Scientist: The target is an ESAT-6-like protein from Mycobacteriaceae.

Target sequence: MAGHLEVDTDAAFNTSRAVSTDAEELREGLVELSHEWANVSRGWSGAAASAYTPLFQEWEEGASKLVESLAESAHLLAEAASRYQEQDSGSAESVATTARAMGL

Starting minibinder sequence: LKEFLKKMYKQMKIIFRLLRKLPNNPKLREDVRKIIKIALKMKDEFYELFPDADDDDDAEEEFLAMAAEFLSN

The predicted pose of the binder on its target:
Amino acid sequence: MAGHLEVDTDAAFNTSRAVSTDAEELREGLVELSHEWANVSRGWSGAAASAYTPLFQEWEEGASKLVESLAESAHLLAEAASRYQEQDSGSAESVATTARAMGL
Amino acid sequence: LKEFLKKMYKQMKIIFRLLRKLPNNPKLREDVRKIIKIALKMKDEFYELFPDADDDDDAEEEFLAMAAEFLSN
Repeated sequence: MAGHLEVDTDAAFNTSRAVSTDAEELREGLVELSHEWANVSRGWSGAAASAYTPLFQEWEEGASKLVESLAESAHLLAEAASRYQEQDSGSAESVATTARAMGL
Repeated sequence: LKEFLKKMYKQMKIIFRLLRKLPNNPKLREDVRKIIKIALKMKDEFYELFPDADDDDDAEEEFLAMAAEFLSN
């Protein structure tokens, strides 16, 4: 087993990658769903169609925003892991700063 | 229309899988609640239009179970 630091950052990067992959799968699925809606709705008219179309449009808009939020969440997770690594490097810089203050 | 809804339910399953992988985010959870409620409304409107439609649908059952669990939290 690697050190505690290595395990935490590896897990965060792996999760970010997995979420990004799933978000892309979702984005592609939404494109396919939009095409299917176009096919289903093409000759569909009347009160039922008028009521149903806005529901799908609202759902699709919300799902699209969700995809972007998920992609951003994955990116922020990767950035947090990077900041954790930088914090670790900052600790090394603190040691170097202390050594410099001692006249080394 | 029914086949379209099955495909939508599959996308909702992907969303639930994603949320289990991420840290809790209240804004993200609220966005998901909104689209769950819309999907449920689309389901209800479908059965209003086709009350005799076959309800033997694994995708719908899975979506409903996951939605109920999500909304109860």

All structures and binding effects here are computed predictions, not experimental measurements.

What happens with the binder edits F4→L/A39→V?

Colleague: F4, in the binder's first helix, rests against target L33, E36, W37 and F56, while A39, in the second, only grazes target W59. The score is essentially unchanged, so the starting design remains the baseline. L4 loses target L33, and V39 meets W59. A small loss and a small gain may cancel.

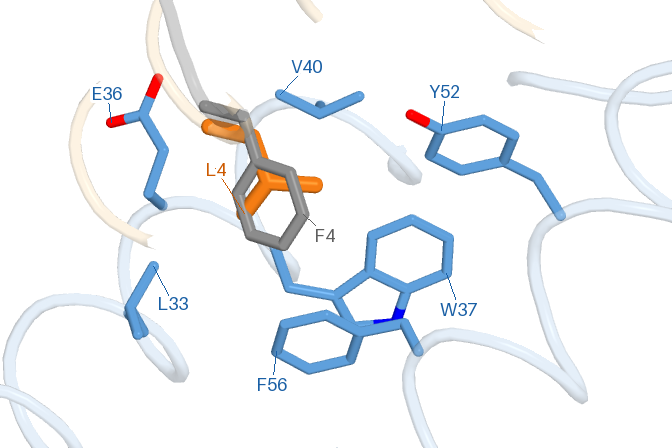
F4→L near target L33, W37 and F56, with the old side chain gray, the new one orange and target residues blue. Throughout, dashed lines are the polar contacts of just the one model drawn; some don't hold up in repeat predictions, and the text doesn't count them.

Scientist: What about K41→R/L49→M?

Colleague: Both sit in the second helix, K41 against target L55 and L49 against target A48. Predicted binding is about the same, and the baseline stays. R41 keeps its contact, while M49 adds target W44 and Y52, so touching more residues need not help.

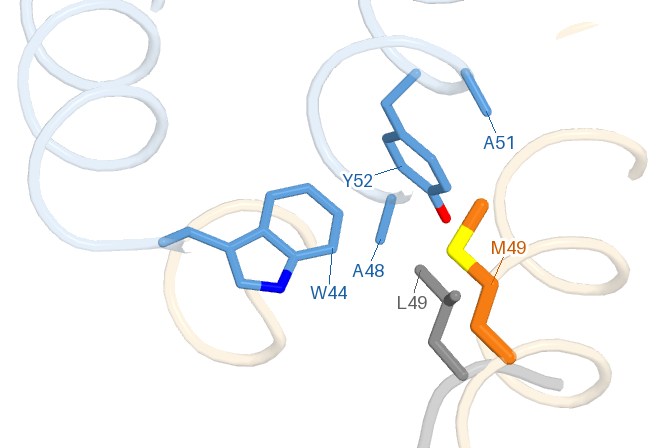
L49→M beside target W44, A48 and Y52.

Scientist: How does L1→D/F4→H fare?

Colleague: L1, at the binder's tip, touches target W44 and Y52, and F4 covers the patch around target W37 and F56. The modelled interface deteriorates sharply, and the edits are dropped. The candidate cannot be placed reliably, so its contacts are unknown. Charge and polarity may suit this aromatic surface poorly, but neither edit is isolated.

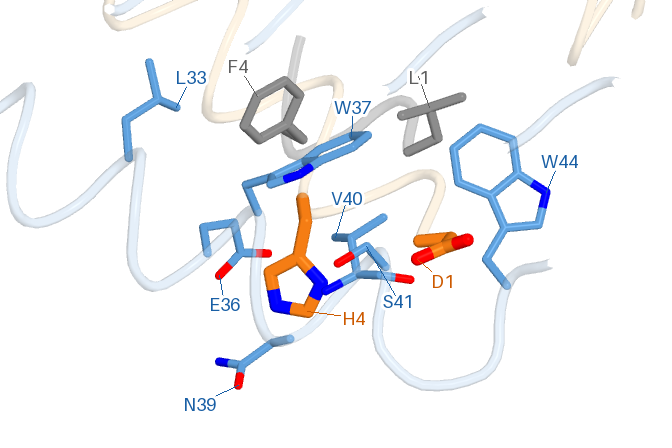
L1→D/F4→H laid onto the earlier design's pose, near target W37, V40 and W44.

Scientist: And Q11→M/I15→L, in the first helix?

Colleague: Q11 lies against target L26, G29 and W59, and I15 against target L26 and L66. The candidate comes out level with the baseline and is not adopted. M11 keeps its partners and adds target L30 and L33, while L15 loses target L66. The extra hydrophobic packing may just offset that loss.

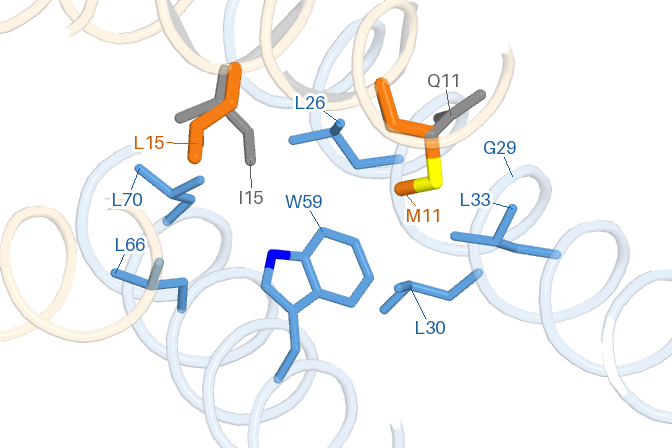
Q11→M/I15→L among target L26, L30, W59 and L66.

Scientist: What does E3→K/L49→E do?

Colleague: E3, in the first helix, has no lasting target contact, and L49 touches target A48. The pair is predicted to strengthen binding greatly and becomes the baseline. K3 reaches target E36, and E49 stays on A48. Elsewhere, binder F4 gains target Y52 and binder L22 gains target M102 and L104, though binder V32 leaves L66. Replacing a negative charge with a positive one near an acidic residue plausibly helps, but the credit cannot be divided.

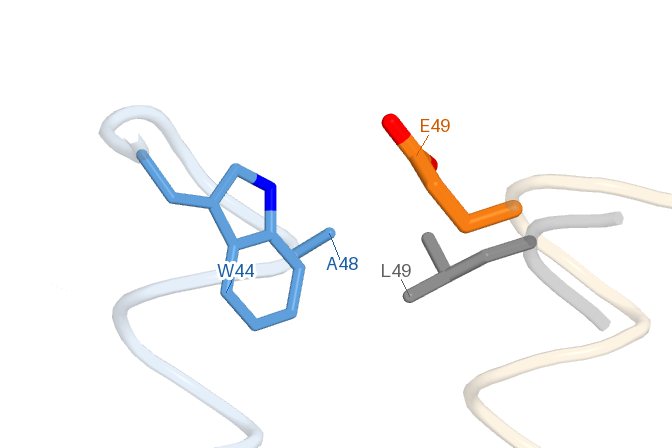
L49→E next to target W44 and A48.

Scientist: From that baseline, what comes of I14→K/E45→K?

Colleague: I14, in the first helix, contacts target D22, E25 and L26, and E45, in the second, contacts target Y52. The combination is computed to be unfavorable and is set aside. K14 retains only target L26, K45 adds target L55, and binder K3 loses E36. Lysine forms no salt bridge with the nearby acids, so it may simply fit position 14 less well than isoleucine.

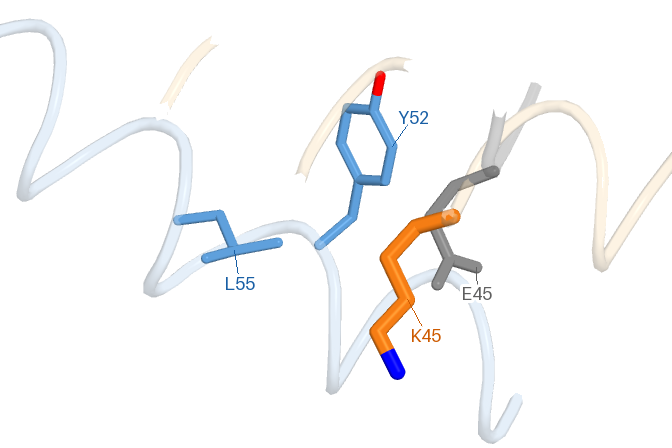
E45→K alongside target Y52 and L55.

Scientist: How about Q11→I/L28→K?

Colleague: Q11 touches target L26, G29 and W59, and L28, in the second helix, touches target L66. This candidate is inferior by the score, so the baseline holds. I11 gains target L30 and L33 but loses L26. K28 trades target L66 for S69, L70 and a hydrogen bond to S73. Leaving either target leucine could be the cost.

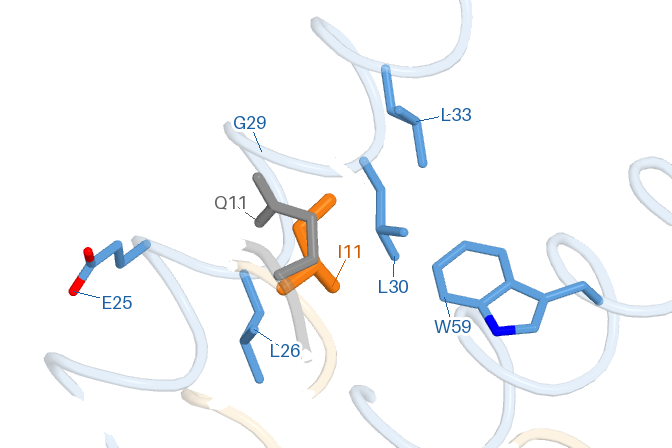
Q11→I amid target L26, L30, L33 and W59.

Scientist: What is predicted for N24→H/A39→I?

Colleague: N24, in the loop between the binder's first two helices, rests on target G103 and shares a backbone-to-backbone hydrogen bond with it. A39 skims target W59. The modelled interface deteriorates, and neither edit is kept. H24 has no stable contact, and I39 still hardly reaches W59. Since the lost bond joins backbones, asparagine may work by shaping the loop.

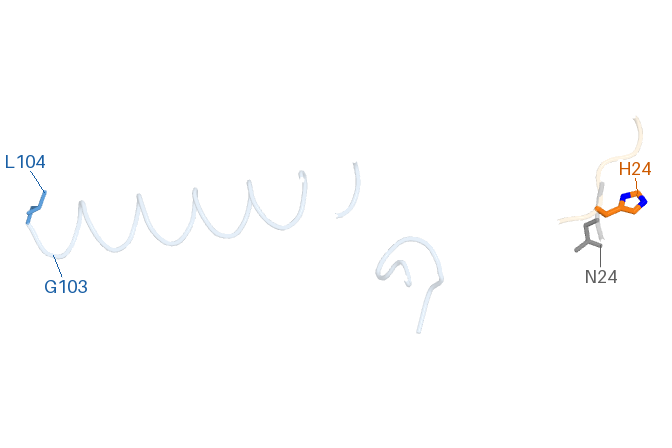
N24→H near target G103 and L104.

Scientist: And Q11→E/I38→W?

Colleague: Q11 meets target L26, G29 and W59, while I38, in the second helix, meets target L55, E58 and W59. Computed binding hardly moves, leaving the baseline in place. Both new residues keep the same partners, and binder M42 gains target W59. The site apparently accommodates the added charge and bulk without profiting.

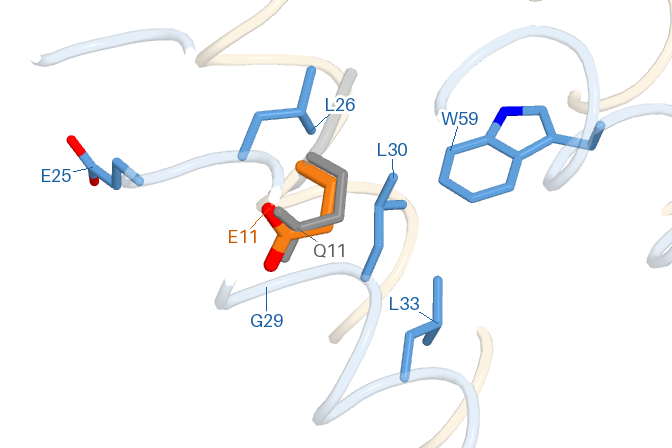
Q11→E beside target L26, G29 and W59.

Scientist: What follows from F4→L/N24→D?

Colleague: In this baseline F4 touches target L33, E36, W37, Y52 and F56, and N24 holds target G103. These edits are predicted to weaken binding and are discarded. L4 loses Y52, and D24 makes no steady contact. Aspartate is close to asparagine in shape, so the loop may be sensitive to charge or need the amide, although L4 could contribute.

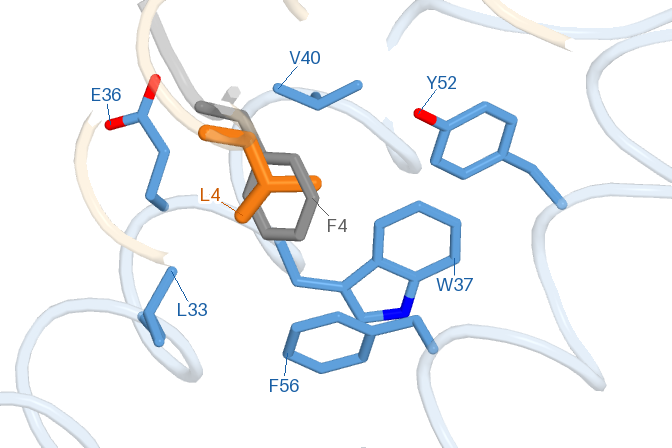
F4→L facing target W37, Y52 and F56.

Scientist: What if the pair is F4→L/Q11→I?

Colleague: F4 has those same partners, including target Y52, and Q11 spans target L26, G29 and W59. The result is computed to be unfavorable, so the baseline stands. L4 again gives up Y52, and I11 again exchanges L26 for L30 and L33. Methionine and glutamate both kept target L26 in candidates that held level, which suggests that this contact matters.

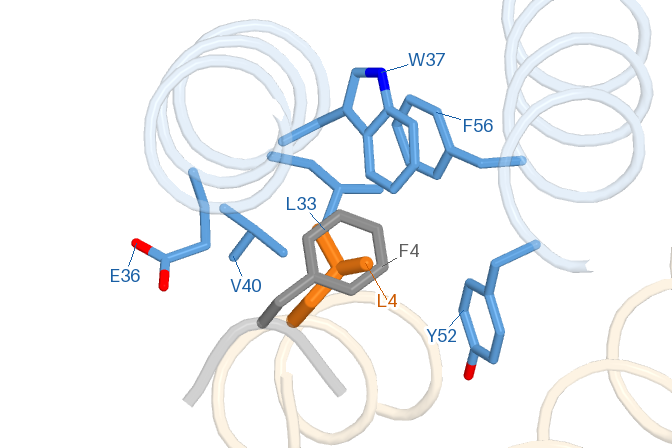
F4→L with target L33, E36 and Y52.

Scientist: How does N24→K/A39→L compare?

Colleague: N24 bonds to the backbone of target G103, and A39 is only just in reach of target W59. By the score the candidate is inferior, and it is not retained. K24 loses the loop contact, and L39 adds no real packing. Histidine, aspartate and lysine all forfeit G103 despite their different charges, pointing to a need for asparagine, though each comes with another edit.

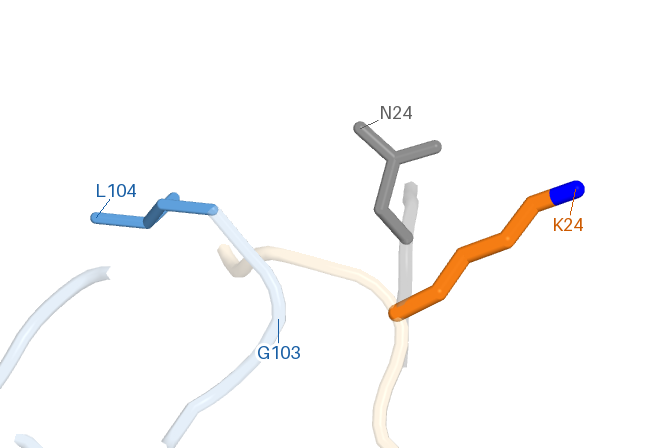
N24→K by target G103 and L104.

Scientist: What about L1→N/A39→S?

Colleague: L1 lies on target V40, W44 and Y52, and A39 brushes target W59. The modelled interface improves, making this the baseline. N1 leaves that patch and merely grazes target E36, while S39 hydrogen-bonds to W59. Binder M42 gains target W59 but loses its backbone hydrogen bond to Y52, and binder E49 gains target W44. A small hydroxyl may suit the tryptophan's ring NH better than valine, isoleucine or leucine do, but N1 may share the credit.

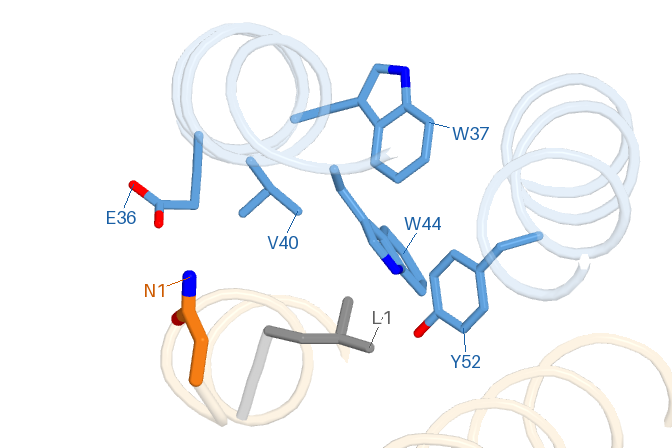
L1→N near target E36, V40, W44 and Y52.

Scientist: On that baseline, what does F4→L/V32→A give?

Colleague: F4 contacts target L33, E36, W37, Y52 and F56, while V32, in the second helix, scarcely meets target L66. The score shows no clear difference, and the baseline is kept. L4 preserves all those partners here, and A32 remains marginal. Leucine may be an adequate substitute when it covers the same surface.

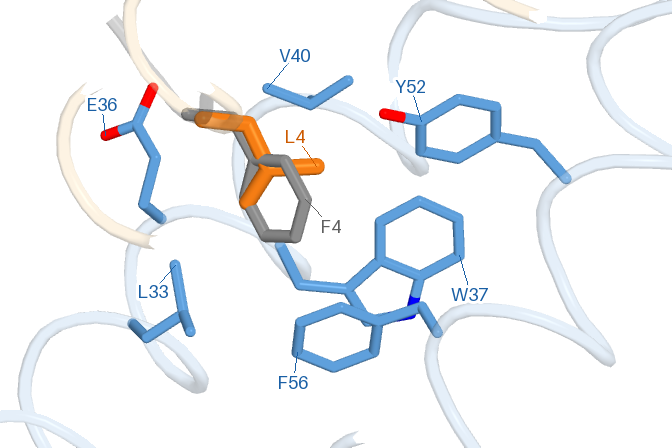
F4→L among target L33, W37, Y52 and F56.

Scientist: And F4→L/L18→T?

Colleague: F4 occupies the same patch, and L18, late in the first helix, touches target V19, D22 and L70. Predicted binding stays level, so neither edit carries forward. Both replacements keep their partners, and T18 adds a hydrogen bond to D22. That bond may only compensate for the smaller hydrophobic surface.

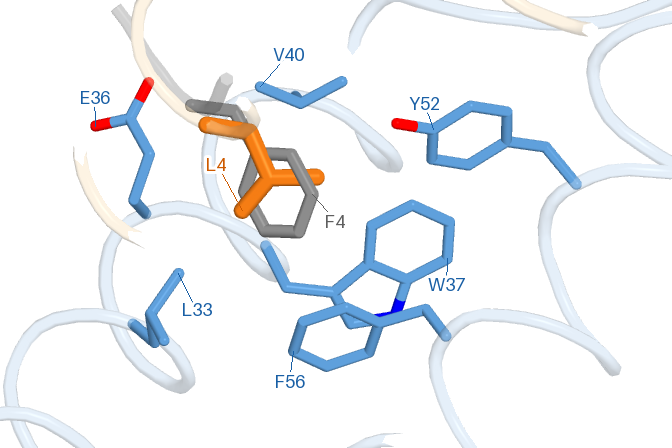
F4→L against target E36, W37 and Y52.

Scientist: What happens with L18→T/E45→K?

Colleague: L18 sits on target V19, D22 and L70, and E45 on target Y52. The pair is computed to be roughly neutral, and the baseline is unchanged. T18 again bonds to D22, and K45 again adds target L55. Tolerance of K45 here suggests that I14→K was the costlier edit in their earlier pairing, although the background differs.

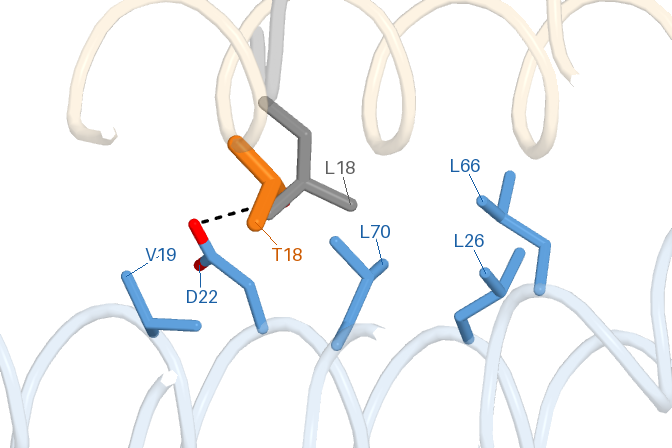
L18→T beside target V19, D22 and L70.

Scientist: Which design is best overall?

Colleague: It carries L1→N/E3→K/A39→S/L49→E. It is far superior to the start by the score, and its interface is predicted with confidence.

Final sequence: NKKFLKKMYKQMKIIFRLLRKLPNNPKLREDVRKIIKISLKMKDEFYEEFPDADDDDDAEEEFLAMAAEFLSN

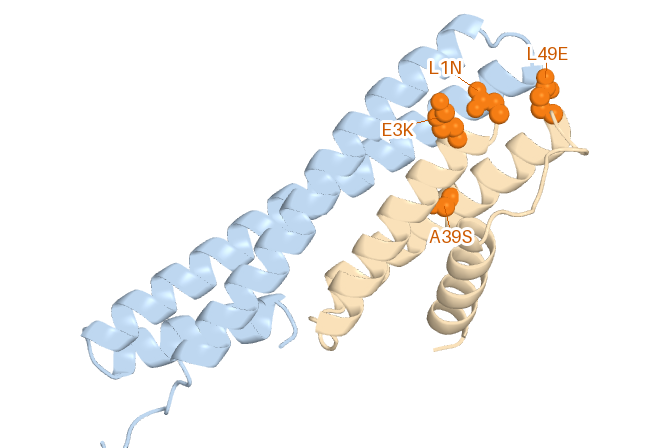
The whole final complex, with the target pale blue, the binder pale orange and side chains that differ from the start as orange spheres.

Scientist: What does this target want from a binder?

Colleague: The predictions favor two helices laying mostly hydrophobic side chains along the target. Binder F4 covers target W37, Y52 and F56, binder M8, M12, I35, I38 and M42 gather around target W59, and binder I14 and I15 cover target L26. Positive residues line the acidic edge, with binder K3 and K7 at target E36, binder R17 bridging to target D22 and E25, and binder K21 to D22.

They also favor asparagine at binder position 24, holding target G103, and a residue at binder position 11 that reaches target L26. The gains come as pairs: K3 with E49, and N1 with a small hydrogen-bonding serine at 39.

The predictions argue against replacing binder N24, putting isoleucine at 11 or lysine at 14 or 28, and combining aspartate at 1 with histidine at 4, though all these warnings rest on paired edits. Extra hydrophobic bulk at binder position 38 or 39 brings no predicted gain.